The binder covers a mostly helical surface of a plant COX assembly mitochondrial protein, together with neighbouring loops. It is a nanobody, with three variable loops (CDR1 to CDR3) on a framework. All structures and outcomes here are computed, and none comes from a measurement.

Target: MDLGRAREEILRKKEEEALRSKMKARALKECKTTLTAFAECARGRTISVVWACKAQSREMNECLHQYTNDEVFEQQKQDYMNQRRAQNESE

Starting nanobody: QVQLQESGGGLVQAGGSLRLSCAASGNTYFLISMGWYRQAPGKEREFVAAINTDGNTYYADSVKGRFTISRDNAKNTVYLQMNSLKPEDTAVYYCASNFGEYWGQGTQVTVSS

Predicted starting complex, target first:
């Protein structure tokens, strides 16, 4: 019966913004190595960064995509809503 | 599905300043970084500056100390303040998101001597 979900809590805009910020912060933390590699490659190059740092850019973006996608956000949202639901029931 | 729109380019004399803006729209939920690249006629595109959502900034050595990148998270907009401009800074400046996954159309900056 899907209508138990009709009482599903609507995620507030402020809560959604916080979850998205947390997802991005995790991505930056988990991908620090590839971000640093790209930054070092790009910092000293005034010509041909698209060529010279292409591999570093690809590796960095592949890492970031692992942590910033719809599946990750949806799981994070479900975890948050479950915790909030459990909190409300204990009150 | 991210659209990037640059503005603020133009003609300026050497030693002058310009401020570029780039607004992101569309599916901006996964934007982690925004920044600027530039391409002079007959040259390849080079990195200029980027800023992450955590506030960390990155600059090419050629612009460090003269250019400042900043962002307005609420507007998904980044700014490039370009000071002490030189003729060598003449280029089309491209806004890019996530280190080059999405690109704007570019805005021309011309620095005359």
């Amino acid at each position: 019966m899907d209508l138990g979900r009709a009482r599903e809590e609507i995620l507030r805009k402020k809560e959604e913004e916080a979850l998205r910020s947390k997802m991005k912060a995790r991505a930056l933390k988990e991908c620090k190595t590839t971000l640093t590699a790209f930054a070092e490659c790009a910092r000293g190059r005034t010509i041909s960064v698209v060529w010279a740092c292409k591999a570093q850019s690809r590796e960095m973006n592949e890492c970031l995509h692992q942590y910033t996608n719809d599946e990750v956000f949806e799981q994070q949202k479900q975890d948050y809503m479950n915790q909030r639901r459990a909190q409300n029931e204990s009150e | 599905q991210v659209q990037l729109q640059e503005s603020g380019g133009g003609l300026v004399q050497a030693g002058g300043s310009l401020r570029l803006s780039c607004a992101a729209s569309g599916n901006t939920y996964f934007l982690i970084s925004m920044g600027w690249y530039r391409q002079a006629p007959g040259k390849e595109r080079e990195f200029v500056a980027a800023i992450n959502t955590d506030g960390n900034t990155y600059y090419a050595d050629s612009v460090k100390g003269r250019f400042t990148i900043s962002r307005d998270n609420a507007k998904n907009t980044v700014y490039l303040q370009m000071n002490s401009l030189k003729p060598e800074d003449t280029a089309v400046y491209y806004c890019a998101s996530n280190f080059g996954e999405y690109w704007g159309q570019g805005t021309q900056v011309t620095v005359s001597s």

Numbering is sequential along each chain, not by an antibody scheme. Substituted residues are always the binder's, and the residues they touch are the target's. Each trial modifies the parent, the best design so far.

Trial 1. Tyr58 in CDR2 rests on target Ala39, and Phe99 in CDR3 on Leu35, Phe38 and Met60. What does Y58S/F99W do to the predicted strength of the complex?

Result: It weakens it, and no reliable pose emerges. Serine may be too small or tryptophan too bulky, but the effects cannot be separated.

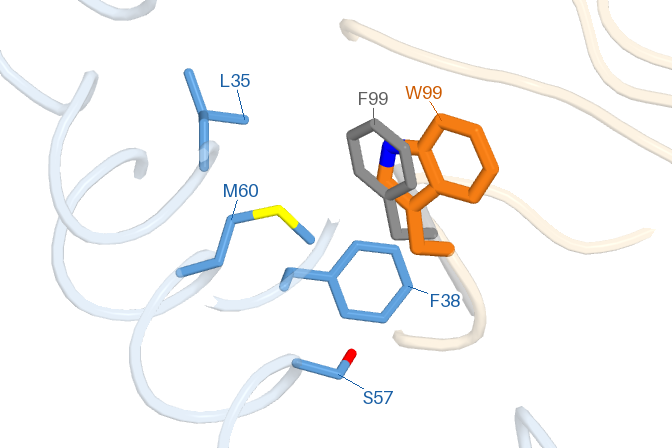
F99W beside target Leu35, Phe38 and Met60, with the old side chain gray, the new one orange and target residues blue. Throughout, dashed lines are the polar contacts of just the one model drawn; the discussion ignores those that don't recur across predictions.

Trial 2. Ser33 in CDR1 has no steady partner, while Asn52 in CDR2 touches target Leu28. Should S33A/N52D bind worse than the parent?

Result: No, it is predicted to bind better and becomes the parent. Ala33 still lacks a partner and Asp52 still touches Leu28, so contacts do not explain the gain.

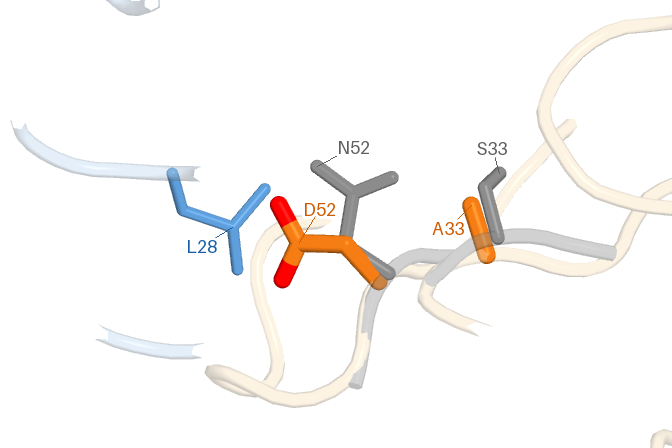
N52D and S33A, shown with target Leu28.

Trial 3. In CDR1, Phe30 lies against target Met23, Thr68, Asn69 and Asp70, and Leu31 makes a backbone hydrogen bond to Lys24. True or false: F30P/L31F changes predicted binding very little.

Result: False; it deteriorates sharply, leaving no dependable pose. Proline removes a broad ring and restricts the backbone, though Phe31 may share the blame.

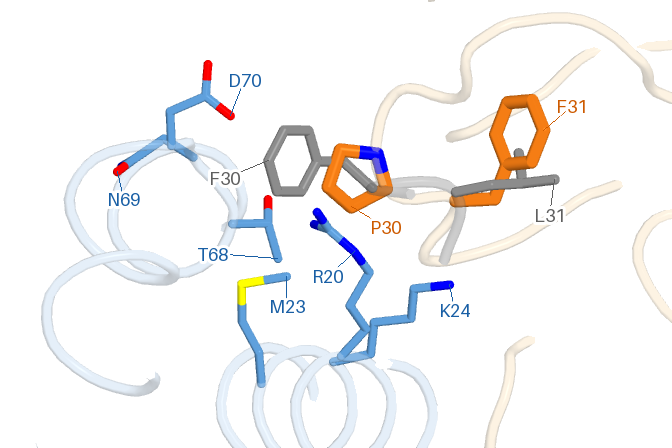
F30P/L31F overlaid on the parent's pose, near target Met23, Lys24, Thr68 and Asp70.

Trial 4. Glu101 in CDR3 touches target Asn61 and hydrogen-bonds to His65. Is E101L predicted to be affinity-enhancing, affinity-reducing or neutral?

Result: Strongly affinity-reducing, with no convincing pose. Leucine cannot make that hydrogen bond, which may matter in this parent.

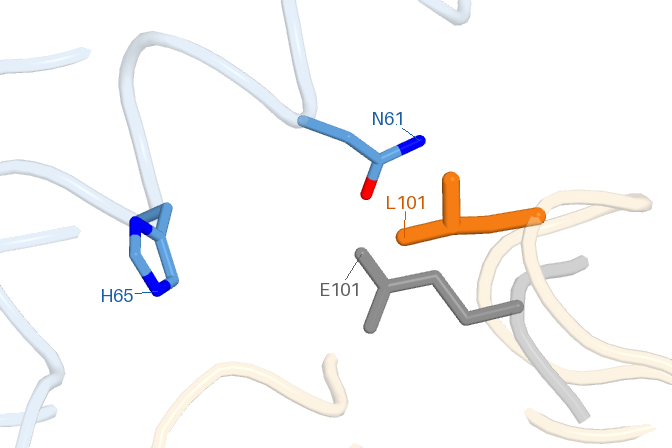
E101L beside target Asn61 and His65.

Trial 5. Phe30 sits between target Met23 and the stretch from Thr68 to Asp70. What does F30W do to the modelled strength of the complex?

Result: It strengthens it, and the variant becomes the parent. Trp30 keeps Met23, Thr68 and Asn69, reaches Arg20 and Phe73, and hydrogen-bonds to Asp70. Binder Tyr29 also gains a backbone hydrogen bond to Lys24. The larger ring and its NH donor probably suit this partly polar site.

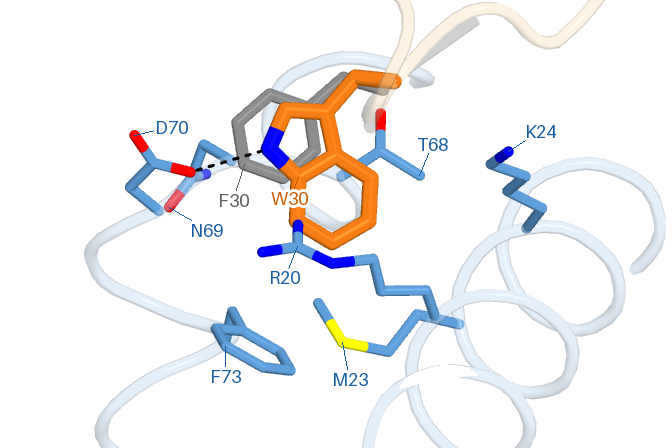
F30W among target Arg20, Met23, Thr68, Asn69, Asp70 and Phe73.

Trial 6. Tyr29 in CDR1 leans on target Arg20, and Asn98 in CDR3 grazes Asn61. Would Y29G/N98D be expected to bind worse than the parent?

Result: Yes, it is predicted to bind much worse. Gly29 keeps the backbone bond to Lys24 but loses Arg20, while Asp98 gains a backbone hydrogen bond to Asn61. Lost packing or a looser CDR1 may outweigh that addition.

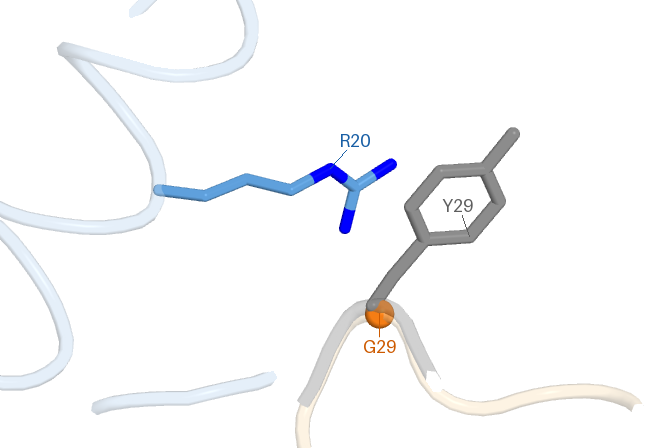
Y29G beside target Arg20.

Trial 7. Ile32 in CDR1 contacts target Lys24, Leu28 and Leu64. In CDR2, Asp54 touches Leu28 and Tyr59 brushes Arg43. True or false: I32E/D54T/Y59F leaves computed binding nearly unchanged.

Result: False; it falls steeply, and the pose is uncertain. Placing a charge against leucines is a plausible cause, although no substitution is isolated.

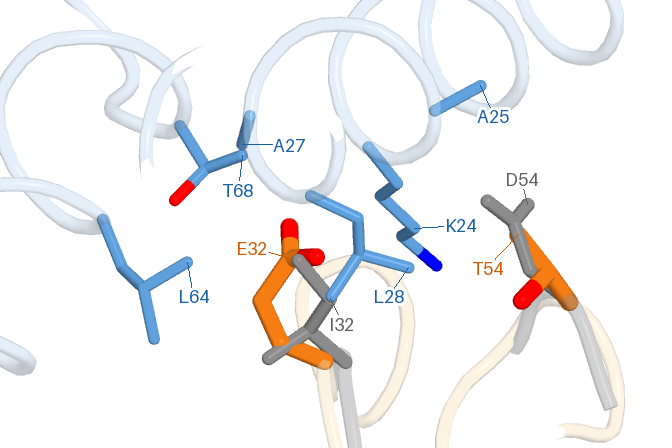
I32E and D54T overlaid on the parent's pose, near target Lys24, Leu28 and Leu64.

Trial 8. Thr28 in CDR1 grazes target Lys24, Tyr29 contacts Arg20 and Lys24, and Thr53 in CDR2 skims Lys24 and Leu28. Classify the predicted effect of T28D/Y29E/T53H as affinity-enhancing, affinity-reducing or neutral.

Result: Neutral, so the parent stays. Asp28 and Glu29 preserve the old contacts, while His53 meets Lys24 and hydrogen-bonds to Ser21. Position 29 apparently needs no ring, and an added hydrogen bond guarantees no gain.

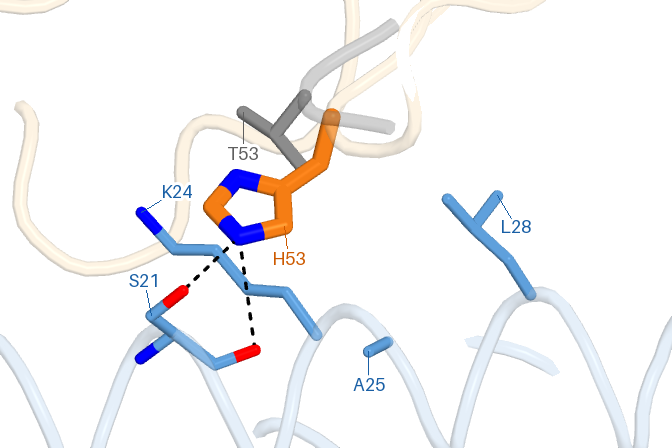
T53H with target Ser21, Lys24, Ala25 and Leu28.

Trial 9. Phe99 occupies the hydrophobic patch of target Leu35, Phe38 and Met60. How does F99V affect the predicted strength of the complex?

Result: It weakens it greatly, and no trustworthy pose remains. Valine is also hydrophobic but probably too short to span the patch.

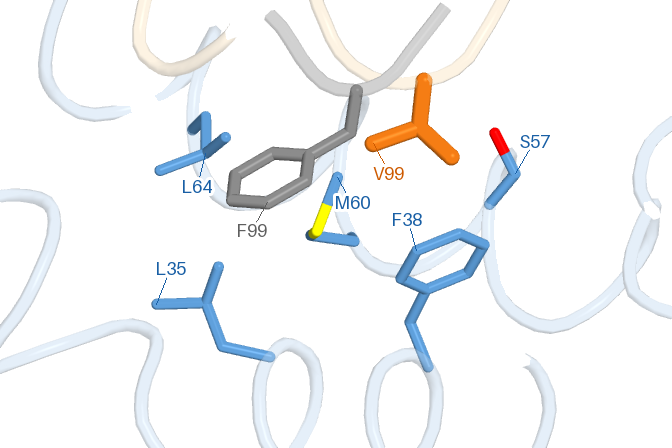
F99V facing target Leu35, Phe38, Met60 and Leu64.

Trial 10. Tyr59 only brushes target Arg43, whereas Phe99 nestles against Leu35, Phe38 and Met60. Should Y59R/F99Y bind worse than the parent?

Result: Yes, far worse in the prediction. Tyr99 loses Leu35, and binder Asp61 loses its salt bridge to Arg43, although binder Arg45 and Trp103 gain contact with Val50. The hydroxyl may suit the nonpolar patch poorly, or Arg59, still grazing Arg43, may repel it.

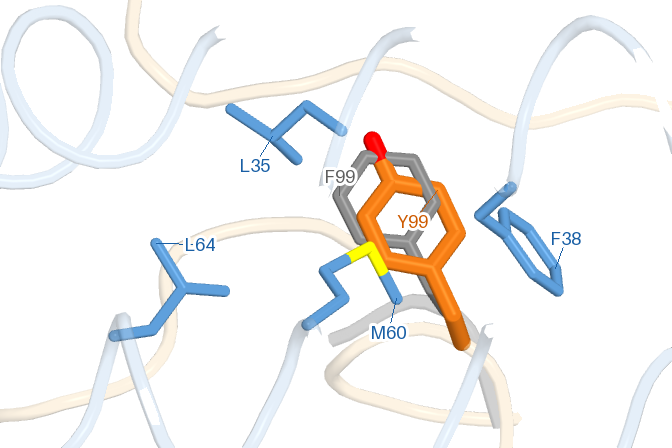
F99Y facing target Leu35, Phe38, Met60 and Leu64.

Trial 11. Leu31 bonds to target Lys24 through the backbone, and Glu101 contacts Asn61 and His65. True or false: L31D/E101L makes little difference to predicted binding.

Result: False; it drops heavily, with no settled pose. E101L already fared badly alone in an earlier parent, so the part played by Asp31 is unclear.

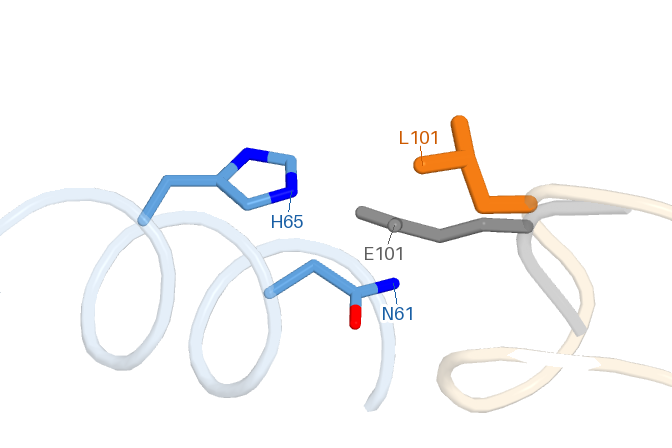
E101L overlaid on the parent's pose, near target Asn61 and His65.

Trial 12. Leu31 bonds to target Lys24, Thr53 skims Lys24 and Leu28, and Glu101 meets Asn61 and His65. Is L31F/T53A/E101T computed to enhance affinity, reduce it or be neutral?

Result: It reduces it greatly, and the binder cannot be reliably placed. L31F also appears in the loss of trial 3, which makes it suspect without proving it responsible.

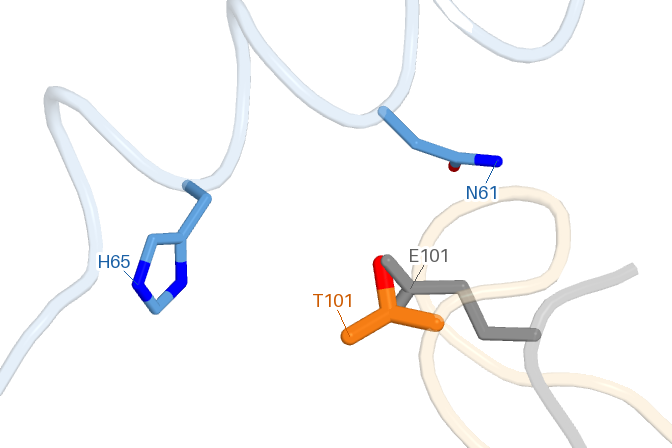
E101T beside target Asn61 and His65.

Trial 13. Trp30 spans target Arg20, Met23 and Phe73 and bonds to Asp70, Asn98 grazes Asn61, and Glu101 bonds to His65. What does W30F/N98D/E101D do to the predicted strength of the complex?

Result: It weakens it severely, with no credible pose. Reversing trial 5 probably contributes, and the CDR3 aspartates may add to the cost.

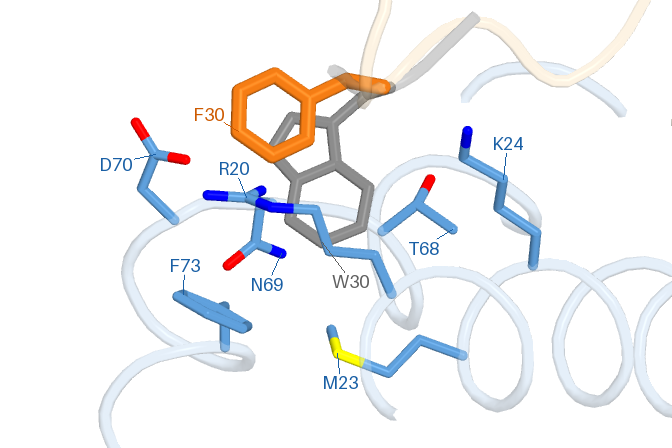
W30F overlaid on the parent's pose, near target Arg20, Met23, Asp70 and Phe73.

Trial 14. Ile32 and Asp52 both touch target Leu28, and Ile32 also meets Lys24 and Leu64. Is I32L/D52G expected to bind worse than the parent?

Result: Yes, it is modelled as much worse. Leu32 trades Leu28 for Thr68, Gly52 has no steady partner, and binder Trp30 picks up Lys24. Uncovering Leu28 is the likely cost.

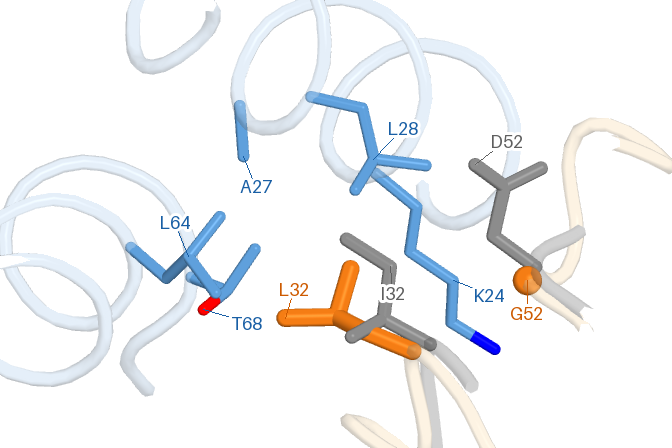
I32L/D52G with target Lys24, Leu28, Leu64 and Thr68.

Trial 15. Tyr29 touches target Arg20 and Lys24, Trp30 fills the site around Met23 and Asp70, and Ile32 meets Lys24, Leu28 and Leu64. True or false: Y29F/W30M/I32K hardly alters predicted binding.

Result: False; it deteriorates greatly, and no clear pose forms. Methionine lacks the ring and its donor, while lysine brings charge toward leucines and Lys24. Either could be responsible.

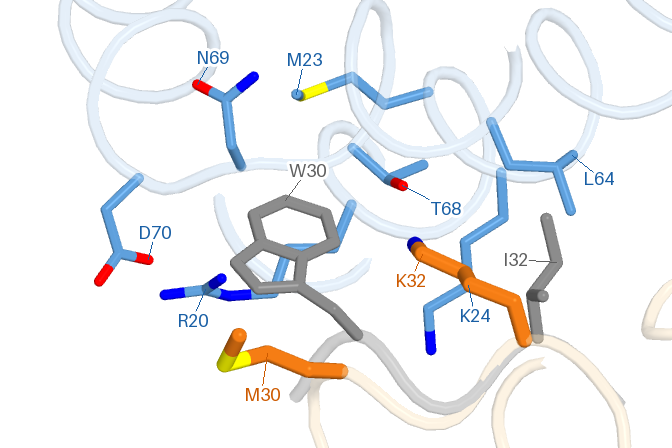
W30M and I32K overlaid on the parent's pose, near target Met23, Lys24, Leu64 and Asp70.

Trial 16. Leu31's contact is its backbone hydrogen bond to target Lys24. Classify the predicted effect of L31R as affinity-enhancing, affinity-reducing or neutral.

Result: Strongly affinity-reducing, without a reliable pose. Contacts do not explain this, since arginine could keep a backbone bond. Leucine may help shape CDR1, which would also fit the losses involving phenylalanine and aspartate here.

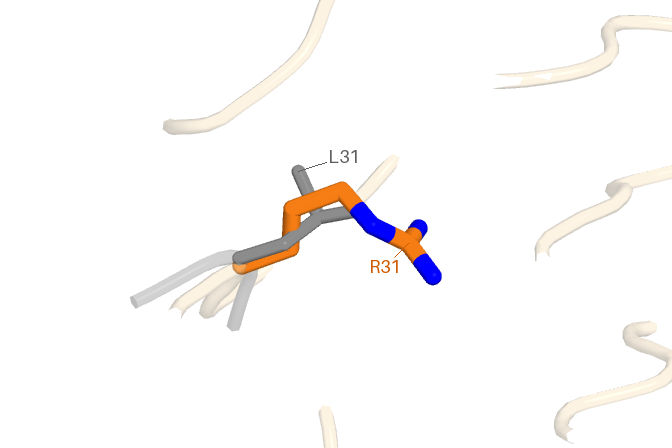
L31R overlaid on the parent's pose, with no target residue close enough to draw.

Trial 17. Tyr29 contacts target Arg20 and Lys24, Asn98 grazes Asn61, and Glu101 touches Asn61 and bonds to His65. What does Y29R/N98Q/E101L do to the computed strength of the complex?

Result: It strengthens it, and this becomes the parent. Arg29 keeps the old contacts and forms a salt bridge with Asp70, despite the like charge of nearby Arg20. Gln98 still grazes Asn61, and Leu101 keeps Asn61 but loses His65. Binder Phe99 gains Leu64, and Trp103 gains Val50. The salt bridge and extra packing may explain the gain, but no substitution earns sole credit. Given trial 4, the effect of Leu101 seems to depend on its surroundings.

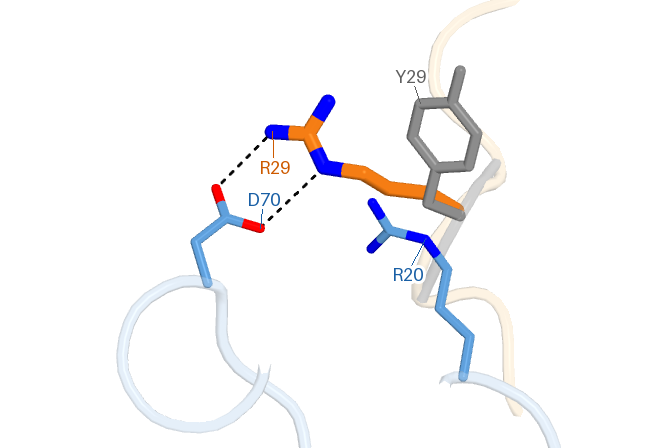
Y29R with target Arg20 and Asp70.

Trial 18. Asp54 rests against target Leu28. Should D54Y bind worse than the parent?

Result: Yes, predicted binding is far worse. Tyr54 touches Ala25 and Leu28 and hydrogen-bonds to the backbone of Ser21 and Ala25. Binder Gln98 gains a backbone hydrogen bond to Asn61, but Phe99 loses Leu64. The bulky ring may shift the binder and loosen its hydrophobic packing.

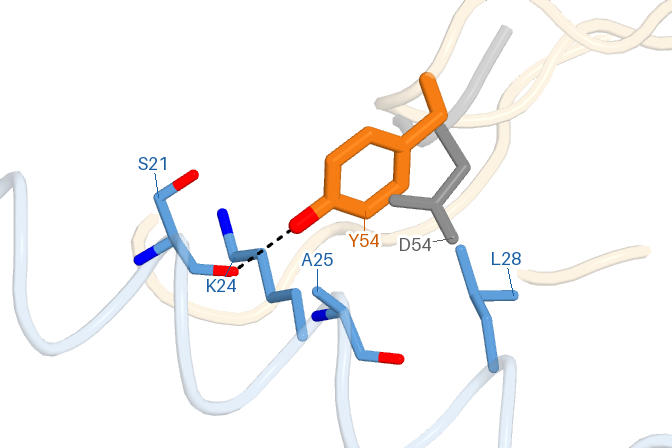
D54Y with target Ser21, Lys24, Ala25 and Leu28.

The best design comes from trial 17 and carries Y29R/F30W/S33A/N52D/N98Q/E101L. It is predicted to bind far better than the start, with moderate confidence in its interface.

Final nanobody: QVQLQESGGGLVQAGGSLRLSCAASGNTRWLIAMGWYRQAPGKEREFVAAIDTDGNTYYADSVKGRFTISRDNAKNTVYLQMNSLKPEDTAVYYCASQFGLYWGQGTQVTVSS

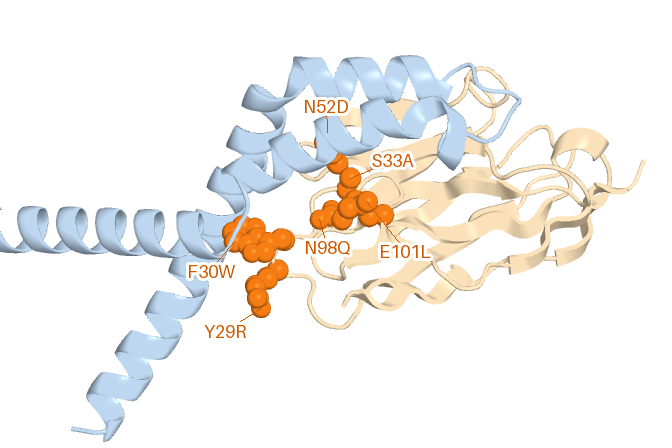
The final complex, with the target pale blue, the binder pale orange and side chains that differ from the start as orange spheres.

The predictions favor a binder with tryptophan at 30, reaching target Met23 and Phe73 and bonding to Asp70, and phenylalanine at 99, covering Leu35, Phe38, Met60 and Leu64. They favor keeping Leu31, with Ile32 and compact side chains at 52 and 54 against target Leu28. Position 29 accepts varied side chains long enough to reach Arg20, and arginine there also pairs with Asp70. The unchanged binder residues Tyr37, Phe47 and Asp61 hold target Val49, Ala42 and Arg43.

The modelled losses argue against shrinking binder position 99, placing arginine at 31 or tyrosine at 54, and using leucine at 101 without its companion substitutions. Less certainly, since they come with other changes, avoid charge at 32, glycine at 29 or 52, and larger or more polar rings at 99.